# Mutating a nanobody against an Actinocrinis cold shock domain

The target was a cold shock domain-containing protein from Actinocrinis, possibly a single domain of it.

Target sequence: MSTTGTVKWFNGSKHYGFIAPDGGGRDVFVHRSALRHSGLAELQDGARVSFDLTQDAEHAFAANLVLLEAQADTKAPAETEAQAETGAHANV

Starting nanobody (both chains numbered sequentially): EVQLVESGGGLVQAGESLRLSCAASGSVSEFIWAGWYRQPPGKQREGVAAILLGTDIRYAESVKGRFAISKANAKNTVYLQMNSLRPEDTAVYYCKVIDSDDEYWGQGTQVTVSS

Computed backbone of the complex, before any changes:
């Protein structure tokens, strides 16, 4: 069953990262091994992706990941309202 | 190429303990994720225990309080301490490791728990 989400970050040197799933919940671990089906070597932060959600000993993993390129325009990698930096924690 | 070598399986009586080891041979980078799975006779393979990024440890509900996963980074080795074993723990146990390059599976080690 396919799931969609947004890449929170991907470490290109260590080849793993996390995806925020569209339905909410815990971040999903993604490793480069999940990218081979699509011929990808890494992911950009903010990329829109589709993947199979798997559970391995209570950890959520992405498998068979593909980019949703039609949604990842050159000028808008950031979500419209994804900038939830409204409240500076250090206010006080 | 990396190979995972599992050891420590065998035949034991209910209530006894076993310690499984999974050692990586070859050129392997730091373990990002390591876990143990098992396949009971006639059933699907299921996750048992895992450790993510050295600190996020999770267990299947059926083994909580009896099994403990750990790793020795200097030895590229993952362990599964299995205490208070029960006949339902009988299975082939598999190690899985993810490093920066790839995922690796061990070939499995048989654990048989008799009453």
């Amino acid at each position: 069953m396919s799931t969609t989400g947004t890449v929170k970050w991907f470490n290109g040197s260590k080849h793993y990262g996390f995806i925020a799933p569209d339905g909410g919940g815990r971040d999903v671990f993604v490793h480069r091994s999940a990218l081979r089906h699509s011929g990808l070597a890494e992911l950009q932060d903010g990329a829109r992706v589709s993947f199979d959600l798997t559970q391995d000993a209570e950890h959520a993993f992405a498998a068979n990941l593909v980019l949703l390129e039609a949604q990842a325009d050159t000028k808008a990698p950031a979500e419209t309202e994804a900038q939830a930096e409204t409240g500076a924690h250090a206010n006080v | 190429e990396v190979q995972l070598v599992e050891s420590g399986g065998g035949l034991v009586q209910a209530g006894e303990s076993l310690r499984l080891s999974c050692a990586a041979s070859g050129s392997v980078s730091e373990f990002i994720w390591a876990g143990w799975y098992r396949q009971p006779p006639g059933k699907q393979r299921e996750g048992v225990a895992a450790i993510l990024l050295g600190t996020d440890i999770r267990y299947a509900e059926s083994v909580k309080g009896r099994f403990a996963i750990s790793k020795a980074n200097a030895k590229n080795t993952v362990y599964l301490q299995m205490n208070s074993l029960r006949p339902e723990d009988t299975a082939v146990y598999y190690c899985k490791v993810i490093d920066s390059d790839d995922e690796y599976w061990g070939q499995g080690t048989q654990v048989t728990v008799s009453s």

All structures and binding effects here came from computation rather than measurement.

## CDR2 and CDR1 at the aromatic face

Step 1 mutated the starting binder, the first reference, from L to F at position 53 and D to T at 56. L53 had packed against target Y16 and F18, while binder D56 made a backbone hydrogen bond to target H59. The result was a predicted loss. No reliable pose emerged, leaving the cause unclear.

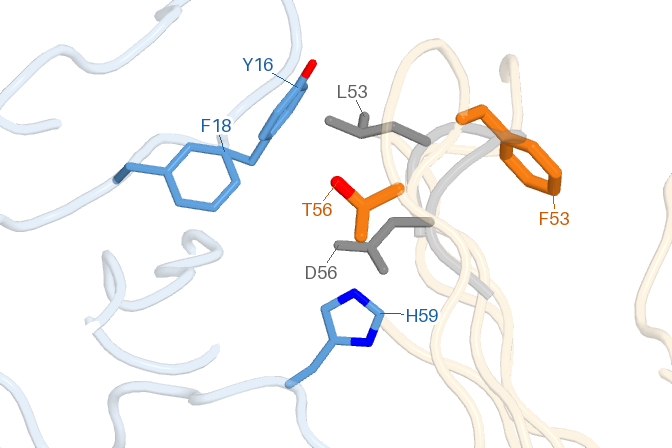
L to F at 53 and D to T at 56 near target Y16, F18 and H59, with old side chains gray, new ones orange and target residues blue. Each close-up shows one of several predicted models, with close polar atoms joined by dashes; the text follows the consensus of the predictions, so the two can differ.

Step 2 changed F to I at position 31, which had no lasting contact, and I to L at 32, which lay against target Y16 and F29. A predicted gain made this the reference. L32 kept those partners and I31 stayed uninvolved, but binder E30 formed a salt bridge with target K14, and binder W33 and Y37 reached target A57. The loop may have settled differently.

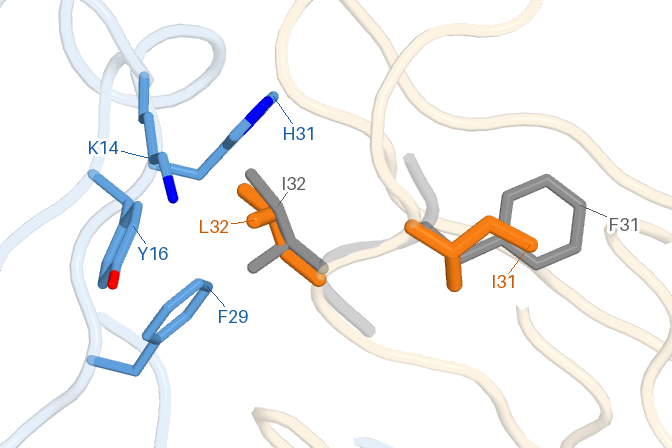
F to I at 31 and I to L at 32, with target K14, Y16, F29 and H31.

## CDR3 beside target K14 and S33

Step 3 introduced S to P at position 100 and E to P at 103. S100 had packed on target K14 and hydrogen-bonded to its backbone; E103 sat near the like-charged target D56. This pair brought a predicted gain and was carried forward. P100 retained the packing and backbone bonds to target H15 and H31, and P103 met target S33. Binder D101 added a backbone bond to target R32, though L32 left target F29. A stiffer loop and less repulsion could both have helped.

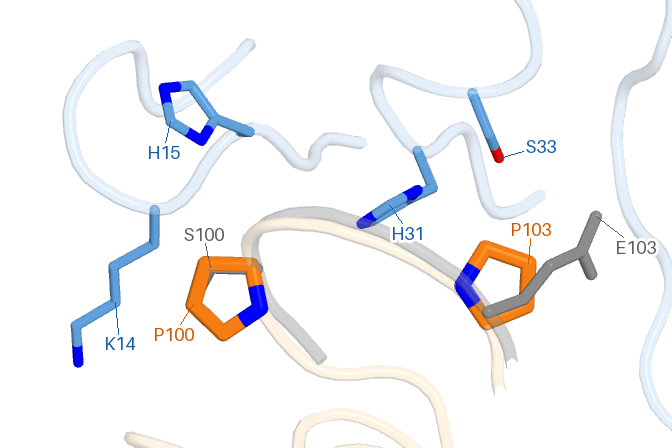
S to P at 100 and E to P at 103, with target K14, H15, H31 and S33.

Step 4 tried P to T at position 100 and P to E at 103, replacing the prolines against target K14 and S33. A predicted loss followed. T100 preserved its predecessor's contacts, but E103 only grazed target S33 and D101 lost its backbone bond to target R32, consistent with the prolines shaping the loop.

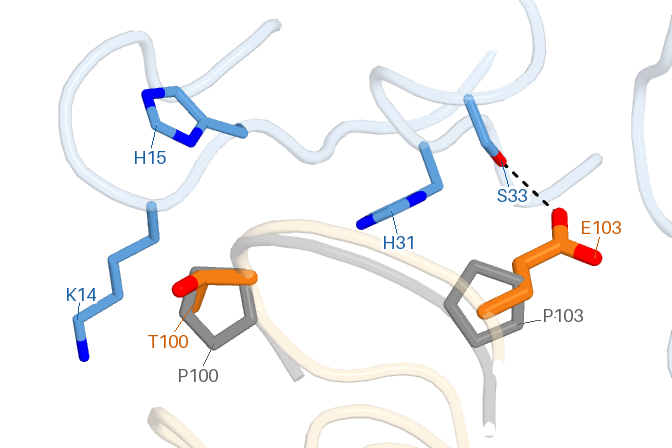
P to T at 100 and P to E at 103, with target K14, H15, H31 and S33.

## Around target H59 and H31

Step 5 combined W to F at position 33 with D to N at 56. W33 had covered target D56, A57, H59 and F61, and both old residues hydrogen-bonded to target H59. The outcome was a predicted gain, and the reference was updated. F33 kept its packing except on target A57, while N56 packed on target H59 and retained the backbone bond. Binder A50 traded contact with target A57 for a backbone bond to H59. The smaller ring and neutral amide may have seated that histidine better.

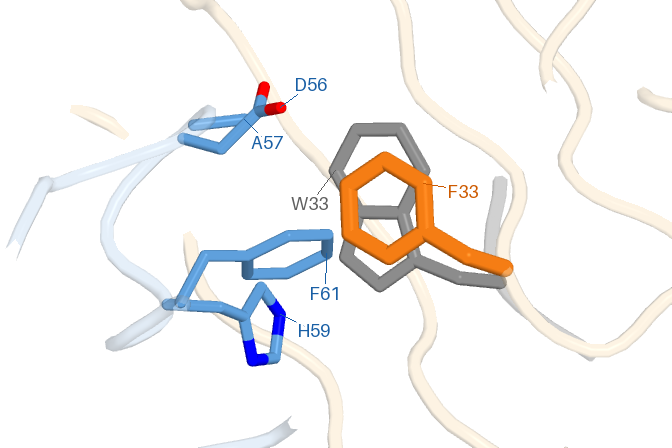
W to F at 33, with target D56, A57, H59 and F61.

Step 6 made E to S at position 30, previously salt-bridged to target K14, and F to V at 33, previously against target D56, H59 and F61. The predicted loss was large. S30 held no stable contact, V33 touched only target F29 and F61, and A50's backbone bond disappeared. Both side chains were probably too short for their former roles.

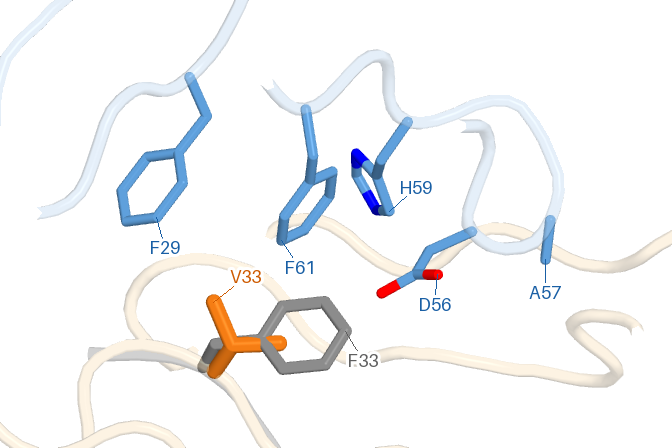
F to V at 33, with target F29, D56, H59 and F61.

In step 7, D became E at position 99 and P became F at 100. Both had backbone bonds to target H31, and P100 also touched target K14. This produced a large predicted loss. E99 disengaged and F100 merely brushed target H31 and R32, suggesting that the bulkier pair displaced the loop.

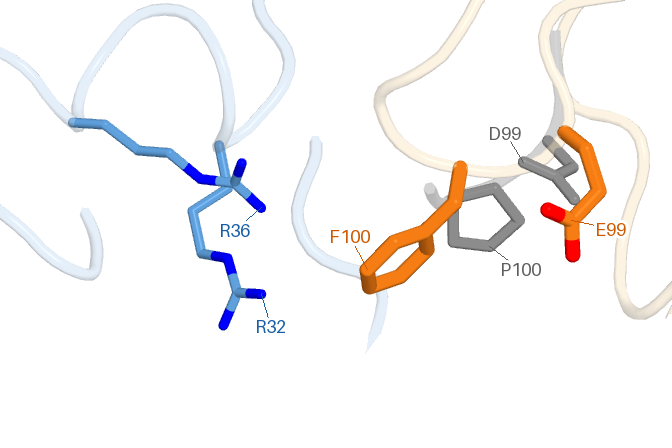
D to E at 99 and P to F at 100 near target R32 and R36, with the old binder overlaid on the new pose.

Step 8 paired F to M at position 33 with L to I at 52. F33 had contacted target D56, H59 and F61, and L52 target F18, F29 and H59. A large predicted loss resulted. The pose shifted, both positions left target H59, and binder Y37 let go of target D56. New polar contacts, including a salt bridge from binder K64 to target E58, apparently did not compensate.

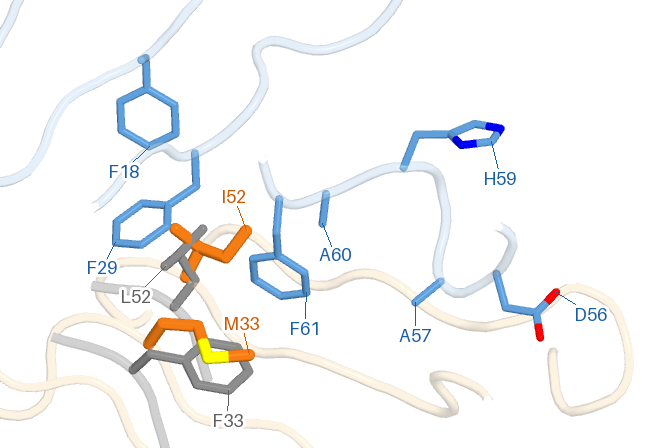
F to M at 33 and L to I at 52, with target F18, F29, H59 and F61.

Step 9 took N to S at position 56, beside target H59, and P to E at 103, beside target S33. The pair gave a large predicted loss. S56 hydrogen-bonded to target H59, but binder F33 and A50 lost their hold on it, and E103 found no steady partner. An added hydrogen bond seemingly could not replace the surrounding fit.

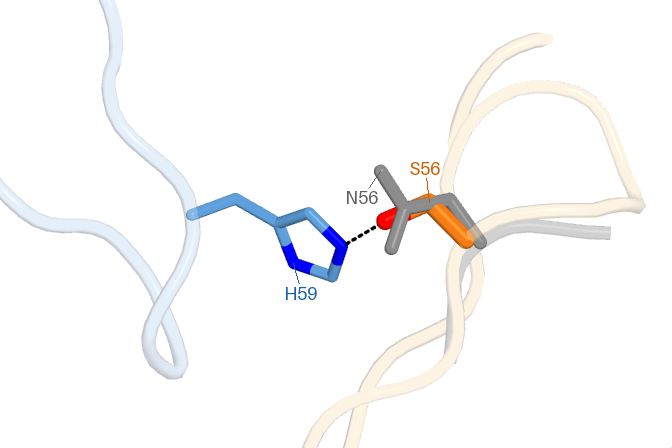
N to S at 56, with target H59.

Step 10 tested R to L at position 58 and P to V at 100. R58 had packed on target E58, H59 and the like-charged R26; P100 lay on target K14. Again the predicted loss was large. L58 kept target E58 and H59, V100 added packing on target H15, and D101 lost its backbone bond to target R36. Removing a possible repulsion did not offset the cost, whose source was unclear.

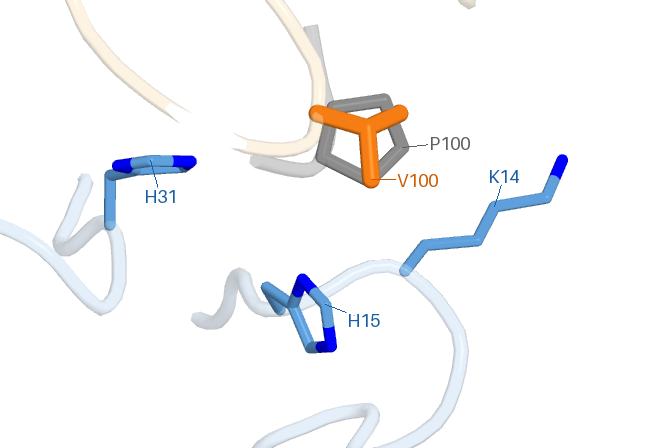
P to V at 100, with target K14, H15 and H31.

## Across the aromatic face and its rim

Step 11 mutated L to V at position 52, against target F18, F29 and H59, and P to V at 100, against target K14 and H31. It ended in a large predicted loss. Without a dependable pose, reduced packing by the shorter V52 remained only a guess.

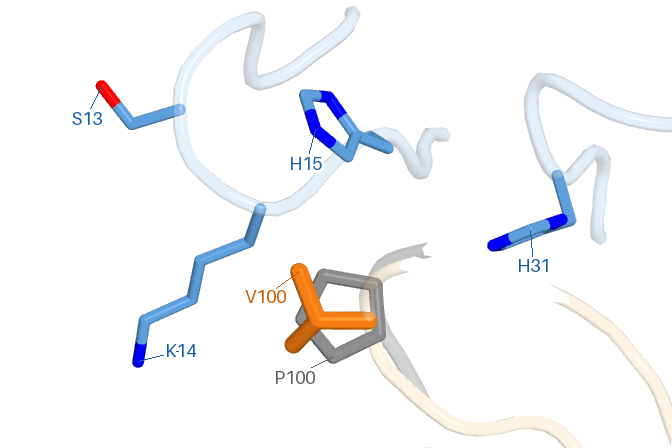
P to V at 100, with target S13, K14, H15 and H31.

Step 12 introduced L to Y at position 52 and N to R at 56, both neighbours of target H59. A large predicted loss came with it. The binder could not be placed confidently; the bigger side chains may have crowded the histidine.

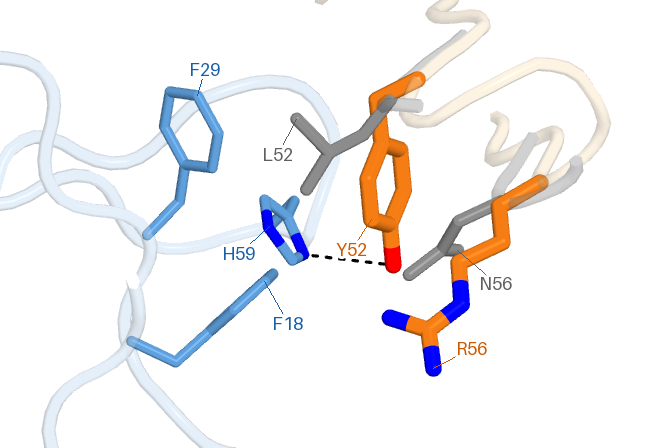
L to Y at 52 and N to R at 56, with target F18, F29 and H59.

Step 13 changed L to G at position 53, against target Y16 and F18, and P to S at 100, against target K14. The predicted loss was large here too. The pose was uncertain, but glycine has no side chain to cover those rings, a plausible cost.

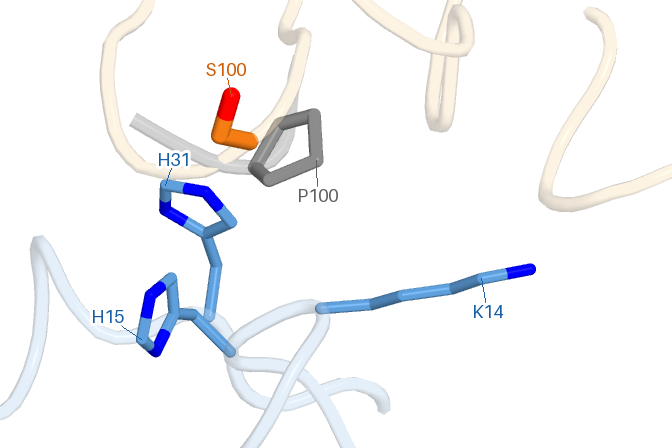
P to S at 100 near target K14, H15 and H31, with the variant overlaid on the reference pose.

Step 14 combined E to F at position 30, the salt-bridge partner of target K14, with L to I at 52, which touched target F18, F29 and H59. This too was a large predicted loss. F30 packed on the lysine but could not pair with its charge, and I52 missed target F18; either might have mattered.

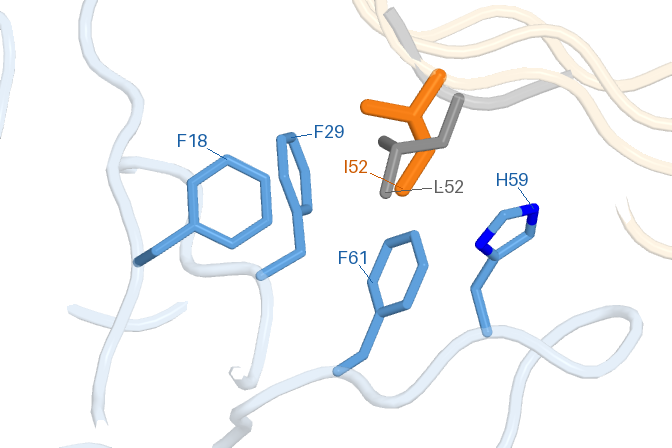
L to I at 52, with target F18, F29, H59 and F61.

Step 15 made I to L at position 98 and D to F at 101. I98 had packed on target H31 and F61, while D101 had backbone bonds to target R32 and R36 and a salt bridge to R32. There was a large predicted loss. No trustworthy pose was found, though phenylalanine could not have supplied that salt bridge.

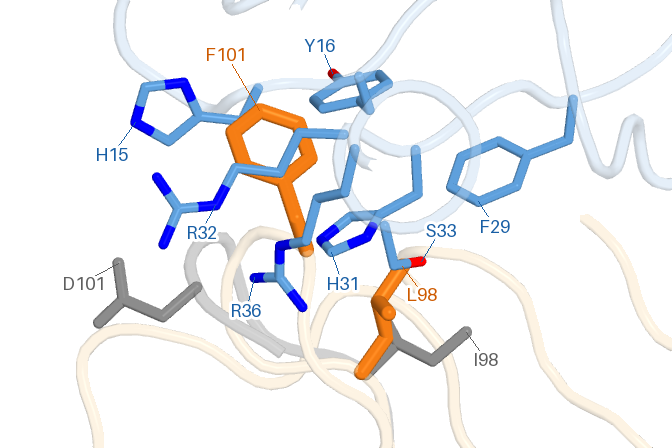
I to L at 98 and D to F at 101 near target H31, R32 and R36, with the variant overlaid on the reference pose.

Step 16 restored starting residues: L to I at position 32, against target Y16, and P to S at 100, against target K14. The reversions gave a large predicted loss. I32 regained target F29, while S100 kept the backbone bond to target H31 but left K14. These modest contact changes did not explain the size of the loss.

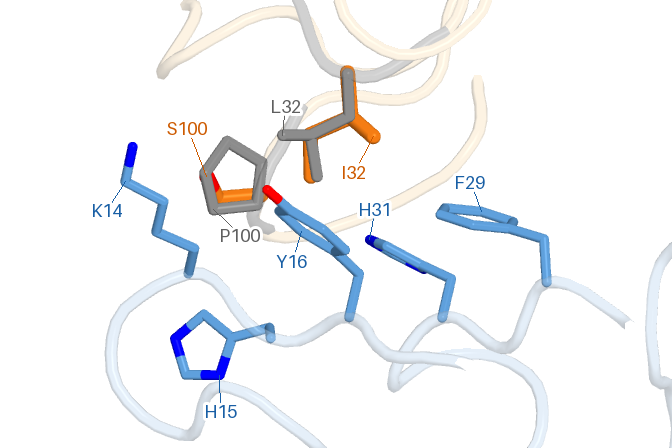
L to I at 32 and P to S at 100, with target K14, Y16, F29 and H31.

## What the target wants

The best design came from step 5, carrying I31, L32, F33, N56, P100 and P103. It showed a large predicted gain over the start and a confidently modelled interface.

Final sequence: EVQLVESGGGLVQAGESLRLSCAASGSVSEILFAGWYRQPPGKQREGVAAILLGTNIRYAESVKGRFAISKANAKNTVYLQMNSLRPEDTAVYYCKVIDPDDPYWGQGTQVTVSS

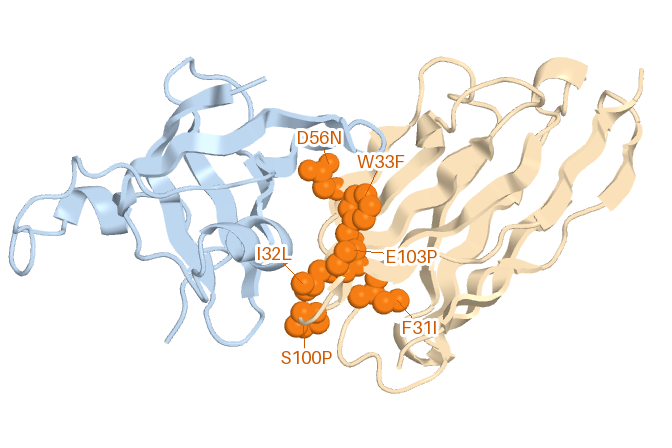
The final complex, with the target pale blue, the binder pale orange and side chains differing from the start as orange spheres.

The predictions favored leucines at binder positions 32, 52 and 53 over the target's aromatic Y16, F18 and F29. Around target H59 and F61 they favored an aromatic F33, a neutral N56 and a hydrophobic I98, with R58 retained nearby. At the rim, binder E30, D101 and D102 paired with target K14, R32 and R36 respectively, while binder K96 and Y37 held target D56. Prolines at 100 and 103 suited CDR3, whose backbone bonded to target H31.

The predictions argued against reshaping L52 or L53, losing the ring at 33, removing the acids at 30 or 101, and replacing either proline. Because every step changed two residues, these preferences remained inferences from pairs of mutations.